Target, an FeS cluster biogenesis domain-containing protein: MDIQLQLDPLSVERLASALSAQPGVFKLFYDTEGCGCNGVIVILVVTAPDATDILIQSEPYPFLVDRQQEQQFDSRMRLEADPNYPSFKLSSDAGLFSSNIRLKDVRVCNTD

Starting design, a 70-residue helical minibinder: SEREAERLMERFLRERGFSAREVQELWRSSRRLREVLEAFDREYRRRFGRPISVAEFMRLLMRFIQRNAQ

Modelled complex:
């Protein structure tokens, strides 16, 4: 399945700030650890993909999705940043996936 | 083999004039990253008989950066 993720202009700005001058790639990910009920959609910033990640269609930044989670998403989705909060909304023509998606940068260097 | 894939990537990038820094800049452009992936996948398929995974492609790019950063 070819997934397409459309980024609105404010999302692009927020993603650019989060990426900064360091290498990284974004990943759209269902995280079941934080809630314990239905999982939470987050945007991760990673340095390397997992073995099961696929690259989806998005501009200007590449996005990854775990192949095992691919069926949870639609082939055409939109990401929109909230102008008042550090969160994003993900939706498709079929409906809303989440209106409270946070960005989580996991490129953290070792502090040892 | 893993080392053959690494040599193939290194040759591929050198033939196209990429430095380690220029490879790092690919992550800022979905179009350029995809163009490189598609071009390399054609050579990878020719050599290994199967398409490259995203994970292997990214691993090979990171290896190139590590070996060629100064």

The site on the target consists mostly of loops, around P23, P49 and I56 to P62, with neighboring strands supplying the hydrophobic V25, L55 and L64. At the start, binder helix 2 meets target A21 and P23, helix 3 hydrogen-bonds to the backbone of target I56, S58 and P60, and helix 4 rests against target A48, P49 and L55.

Every structure here is computed rather than measured, and every outcome comes from comparing predicted interfaces.

## Mutant 1: S29N

What happens when a serine in a binder loop becomes asparagine?

Prediction: S29N ranks about the same, so the starting design remains the baseline. Either side chain only grazes target P60 and P62, which suggests that little depends on the choice between these small polar residues.

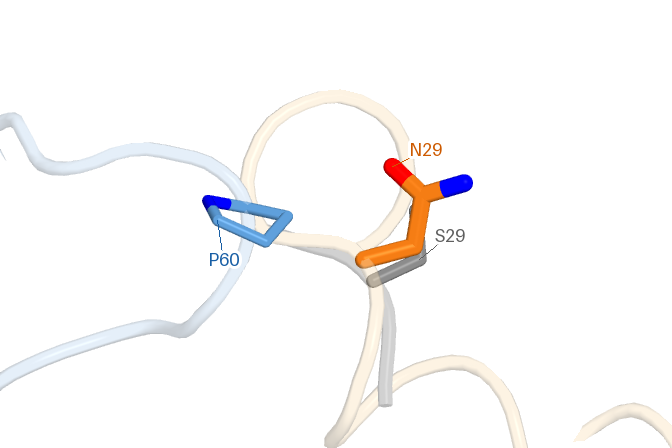
S29N near target P60, with the old side chain gray, the new one orange and the target blue. Only one of the repeated predictions is pictured each time, with dashes for its possible hydrogen bonds; the description keeps to bonds found in a majority of the models.

## Mutant 2: W27L

How does leucine fare in place of the tryptophan in helix 2?

Prediction: Modelled affinity rises sharply, and W27L joins the baseline. Both residues brush target P23, G24, V25 and P62, so their own contacts do not explain the gain. The difference appears in helix 4, where binder M62 now meets target G24 and T47, and binder I65 reaches target P23. Removing the bulky indole may let that helix settle closer.

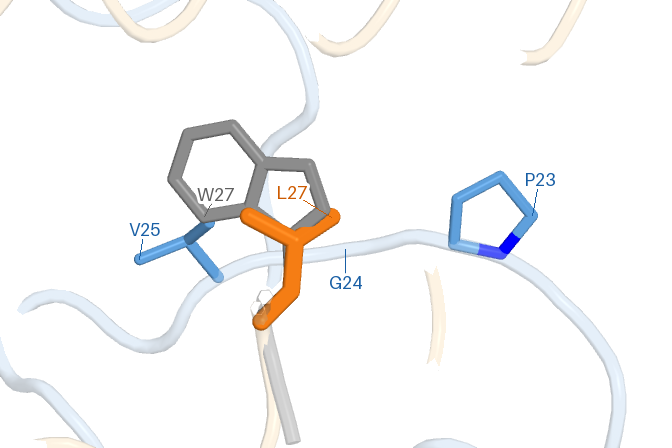
W27L beside target P23, G24 and V25.

## Mutant 3: R34V

What if an arginine in helix 3 gives way to valine?

Prediction: R34V is predicted to be harmful and is dropped. Arginine donates a hydrogen bond to the backbone of target I56, whereas valine makes no lasting contact with the target. Short and nonpolar, it cannot replace that bond, which probably accounts for the loss.

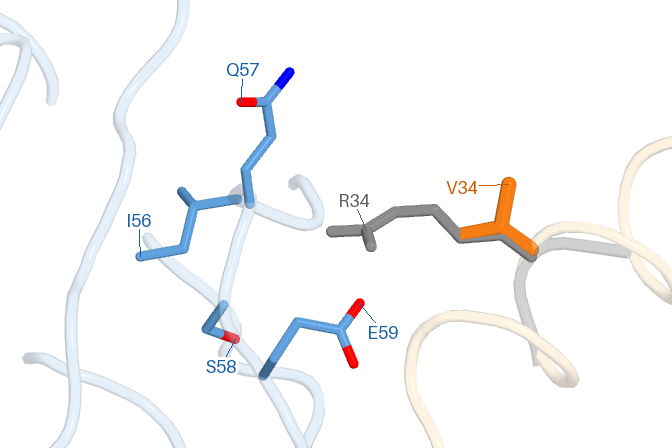
R34V with target I56, Q57, S58 and E59.

## Mutant 4: L27A

What follows from shrinking binder position 27 further, to alanine?

Prediction: L27A ranks much lower, and leucine stays. Its light contacts with target P23 and V25 disappear in the mutant, leaving only those with G24 and P62. Leucine seems to fill space that a methyl group leaves empty.

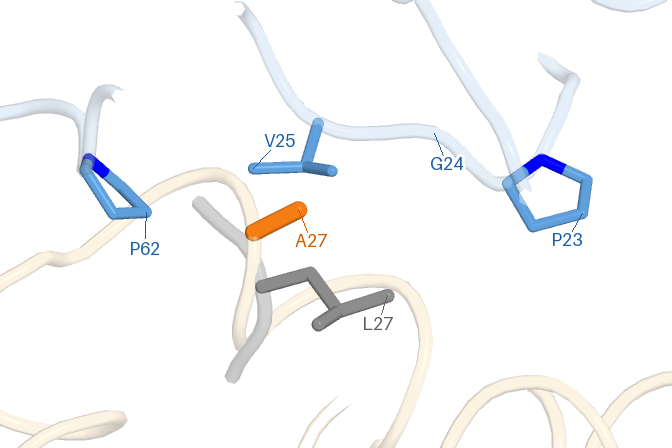
L27A among target P23, G24, V25 and P62.

## Mutant 5: M62T

How does threonine compare with methionine at position 62 of helix 4?

Prediction: Computed affinity falls steeply with M62T, so the baseline holds. Methionine lies across target P23, G24 and T47, while threonine scarcely reaches T47. Binder R34 also loses its hydrogen bond to target I56, and binder I65 leaves target P23. Threonine is probably too short and polar to cover this patch.

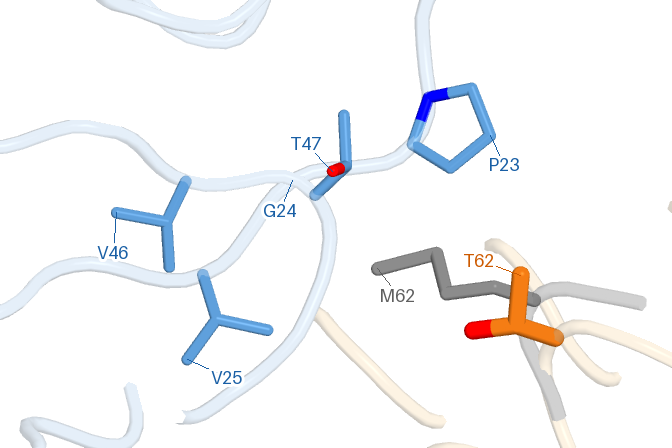
M62T facing target P23, G24, V25, V46 and T47.

## Mutant 6: Q24L

What comes of exchanging a glutamine in helix 2 for leucine?

Prediction: Q24L ranks higher and is carried forward with W27L. Glutamine rests on target P23; leucine keeps that contact and adds target Q22. Binder L27 also settles onto P23. A nonpolar side chain likely suits the proline ring and nearby carbon atoms better than an amide does.

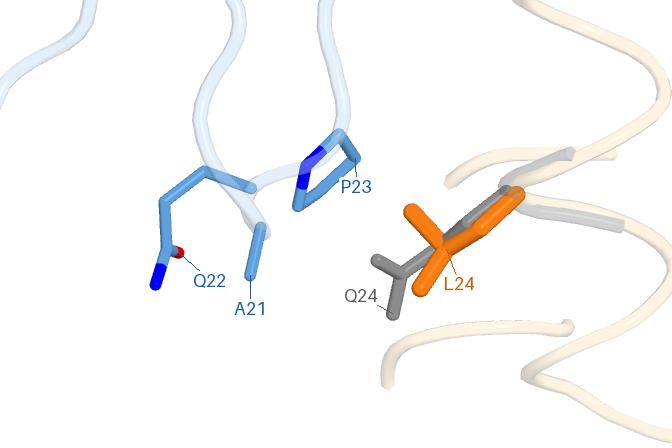
Q24L next to target A21, Q22 and P23.

## Mutant 7: L27A

With leucine now at binder position 24, what does alanine do at 27?

Prediction: L27A is again predicted to be very harmful and is discarded. Packing against target P23 gives way to faint contact with G24 and P62. Binder A55 gains target A51, but binder M62 loses target T47. The neighboring leucine apparently cannot stand in for L27.

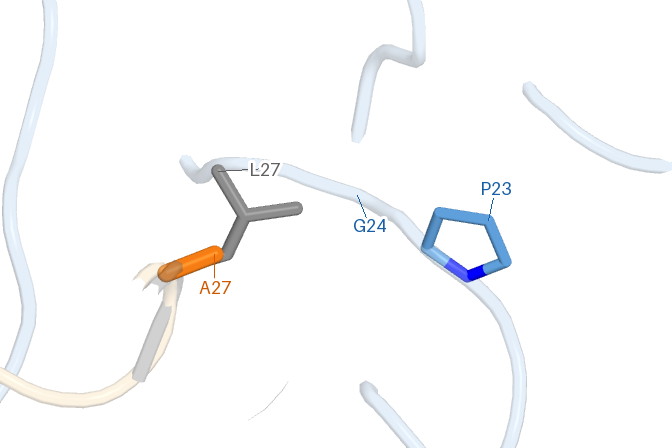
L27A beside target P23 and G24.

## Mutant 8: M62Y

What is the effect of an aromatic tyrosine at binder position 62?

Prediction: M62Y ranks lower, so methionine remains. Tyrosine holds on to target P23 and T47 but misses G24, and binder L27 no longer packs against target P23. The rigid ring may follow this surface less closely than a flexible chain.

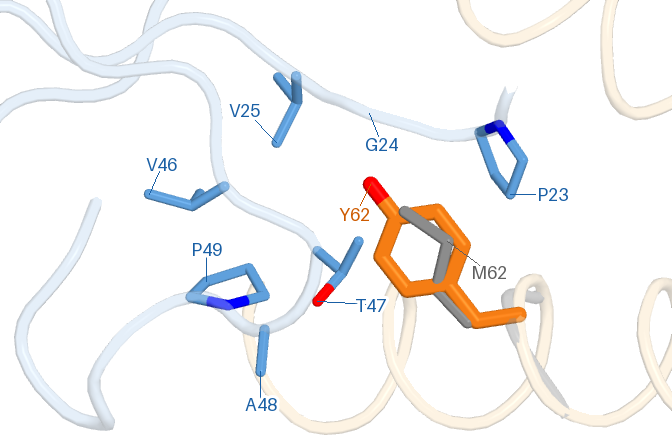
M62Y with target P23 to V25 and V46 to P49.

## Mutant 9: A55L

What happens when an alanine in helix 4 grows into leucine?

Prediction: Expected affinity falls sharply, and A55L is left behind. Alanine sits against target P49, and leucine extends to A51 and D53 as well. New hydrogen bonds link binder S30 to the backbone of target P60 and Y61, and binder R59 to that of P49. Yet binder L27 and M62 both lose their packing against target P23, as does S30 against target P62. The extra bulk may lever the binder out of position while pressing a nonpolar group against a charged aspartate.

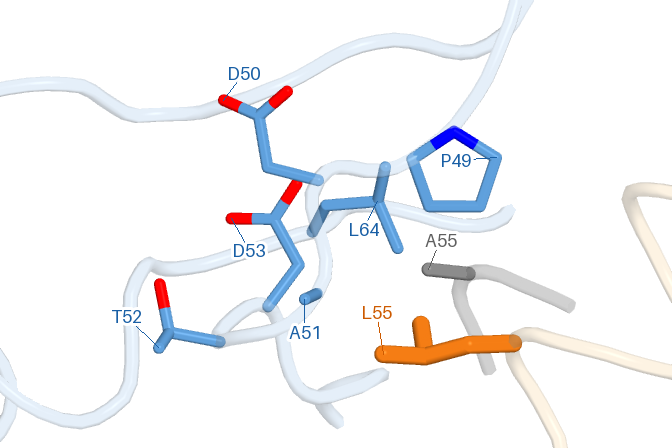
A55L near target P49 to D53 and L64.

## Mutant 10: R31K

Does it matter whether binder position 31 holds arginine or lysine?

Prediction: R31K is predicted to be harmless, and the baseline is unchanged. Both residues carry a positive charge and only skim target E59, so any attraction to that glutamate is presumably preserved.

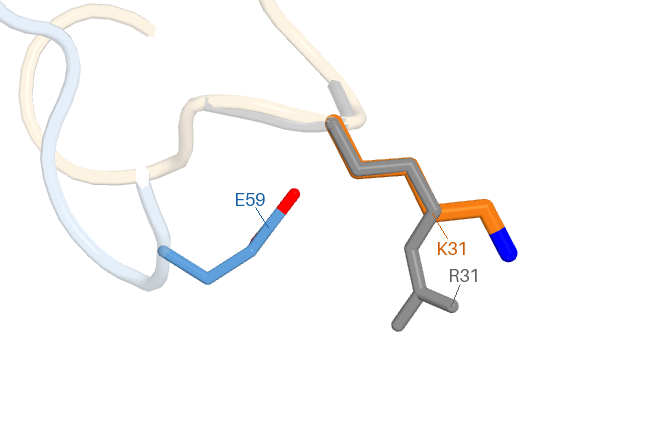
R31K alongside target E59.

## Mutant 11: S30L

What if a serine in helix 3 trades its hydroxyl for leucine's hydrocarbon branch?

Prediction: Modelled affinity holds about level with S30L, and serine is retained. The hydrogen bond to the backbone of target S58 goes, but leucine lies along target Q57, S58 and E59. Packing against target P62 survives, as does the backbone-to-backbone bond with P60. Added packing plausibly offsets the lost bond.

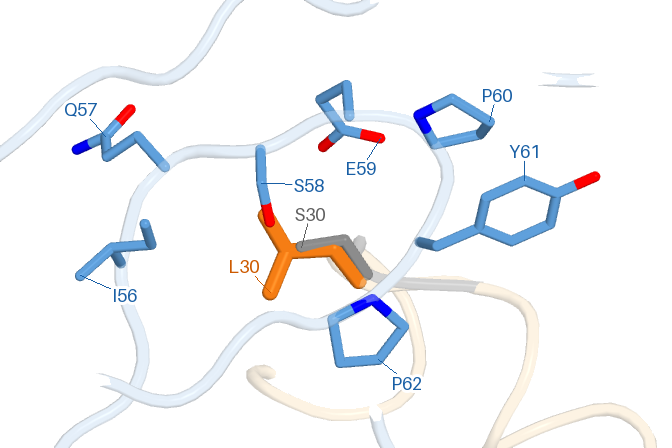
S30L against the target loop from I56 to P62.

## Mutant 12: M58L

How does leucine compare with methionine at position 58 of helix 4?

Prediction: M58L is predicted to be helpful and enters the baseline. Methionine contacts target P49, whereas leucine also engages the strand residues V25 and L64. Its branched end seems to fit this hydrophobic patch more fully. Elsewhere, binder R28 gains a hydrogen bond to the backbone of target Q22.

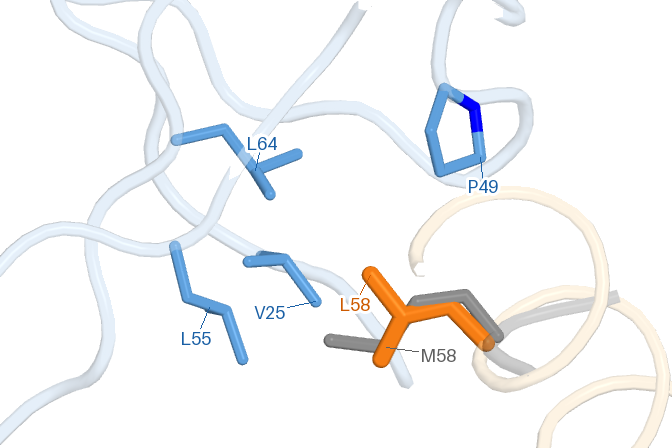
M58L among target V25, P49, L55 and L64.

## Mutant 13: V54F

One helical turn away, what does phenylalanine do in place of valine?

Prediction: V54F ranks far lower and is not kept. Valine nestles against target I54 and L55. Phenylalanine keeps L55 but swaps I54 for L64, and binder R28 loses its bond to target Q22. The ring may crowd a region that binder L58 already occupies.

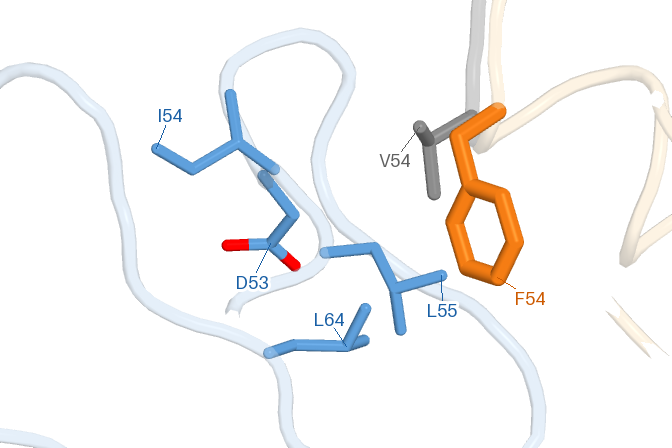
V54F with target D53, I54, L55 and L64.

## Mutant 14: L27F

Where does phenylalanine, between leucine and tryptophan in size, stand at binder position 27?

Prediction: With L27F, computed affinity falls, so leucine stays. Firm contact with target P23 is replaced by glancing contacts with L19, G24, Y61 and P62. Binder M62 also loses target P23, and binder R28 its bond to target Q22. Together with tryptophan and alanine, this suggests a space sized for a medium aliphatic side chain.

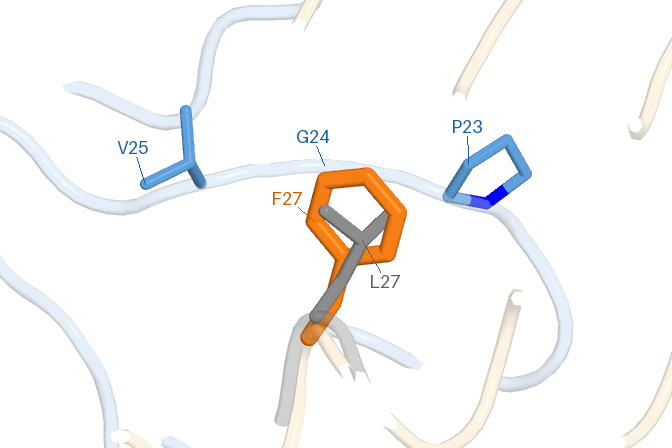
L27F near target P23, G24 and V25.

## Mutant 15: M62W

How does the interface respond to tryptophan at binder position 62?

Prediction: M62W is predicted to be strongly harmful and is set aside. Tryptophan keeps target G24 and T47, adds V25 and hydrogen-bonds to the T47 backbone. However, it gives up target P23, as does binder I65. The new contacts apparently cannot make up for accommodating so large a ring.

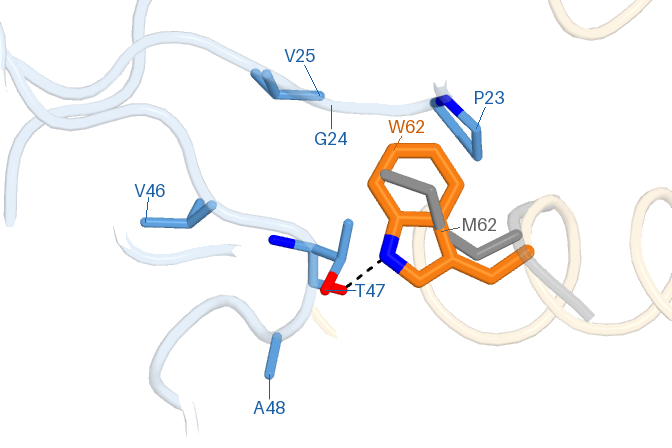
M62W facing target P23 to V25 and V46 to A48.

## Mutant 16: R28A

What happens when an arginine in helix 2 is trimmed to alanine?

Prediction: R28A ranks roughly level with the baseline, which keeps arginine. Contact with target L19 and hydrogen bonds to the backbone of S20 and Q22 vanish. Instead, alanine meets target Y61, and binder L24 packs against target A21 and Q22. This packing may compensate, or the bonds may be worth little in competition with water.

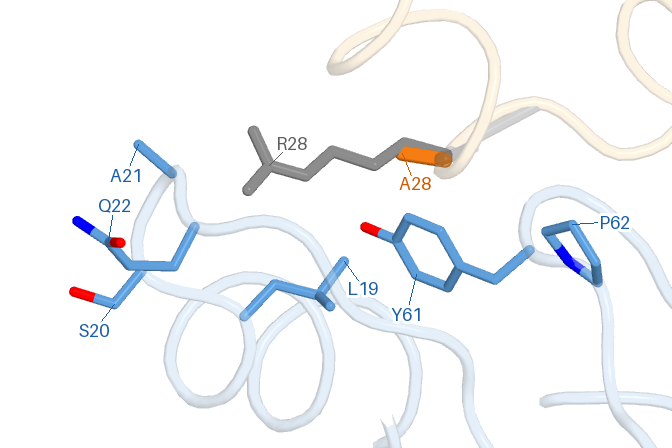
R28A with target L19 to Q22, Y61 and P62.

## Mutant 17: M62I

What does branched isoleucine do at binder position 62?

Prediction: M62I leaves expected affinity about where it is, and methionine stays. Isoleucine covers target P23 and T47 but not G24, while binder R59 gains a hydrogen bond to the backbone of target P49. Tyrosine touches the same pair yet ranks lower, so moderate size and aliphatic character probably matter more than contact with G24.

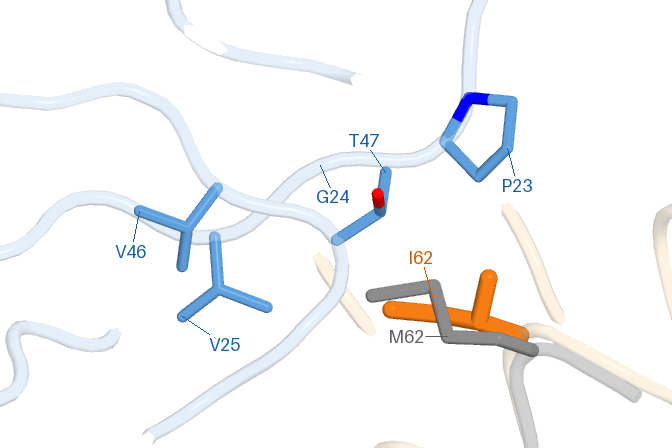
M62I beside target P23, G24, V25, V46 and T47.

## What the target wants

The best design, Q24L/W27L/M58L, ranks far above the start and has a confidently predicted interface: SEREAERLMERFLRERGFSAREVLELLRSSRRLREVLEAFDREYRRRFGRPISVAEFLRLLMRFIQRNAQ

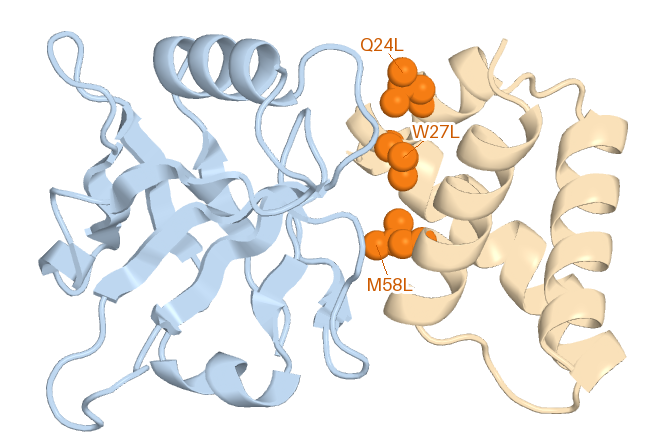
The final complex, with the target pale blue, the binder pale orange and the Q24L/W27L/M58L side chains as orange spheres.

The predictions favor medium-sized nonpolar side chains around target P23, which binder L24, L27, M62 and I65 share. Leucine is the preferred residue among those tried at 24 and 27, and either methionine or isoleucine suits 62. On helix 4, they also favor leucine at 58 against target V25, P49 and L64, with compact valine at 54 and small alanine at 55.

Along the target loop from I56 to P62, the predictions favor keeping binder R34 and its hydrogen bond to the target backbone. Binder position 30 bonds through its own backbone as either serine or leucine, and positions 28, 29 and 31 tolerate the mutations tried.

They disfavor aromatic rings at binder positions 27, 54 and 62, leucine at 55, and short replacements at 27, 34 and 62. On this modelled surface, a side chain of fitting size appears to be worth more than one that simply touches more of the target.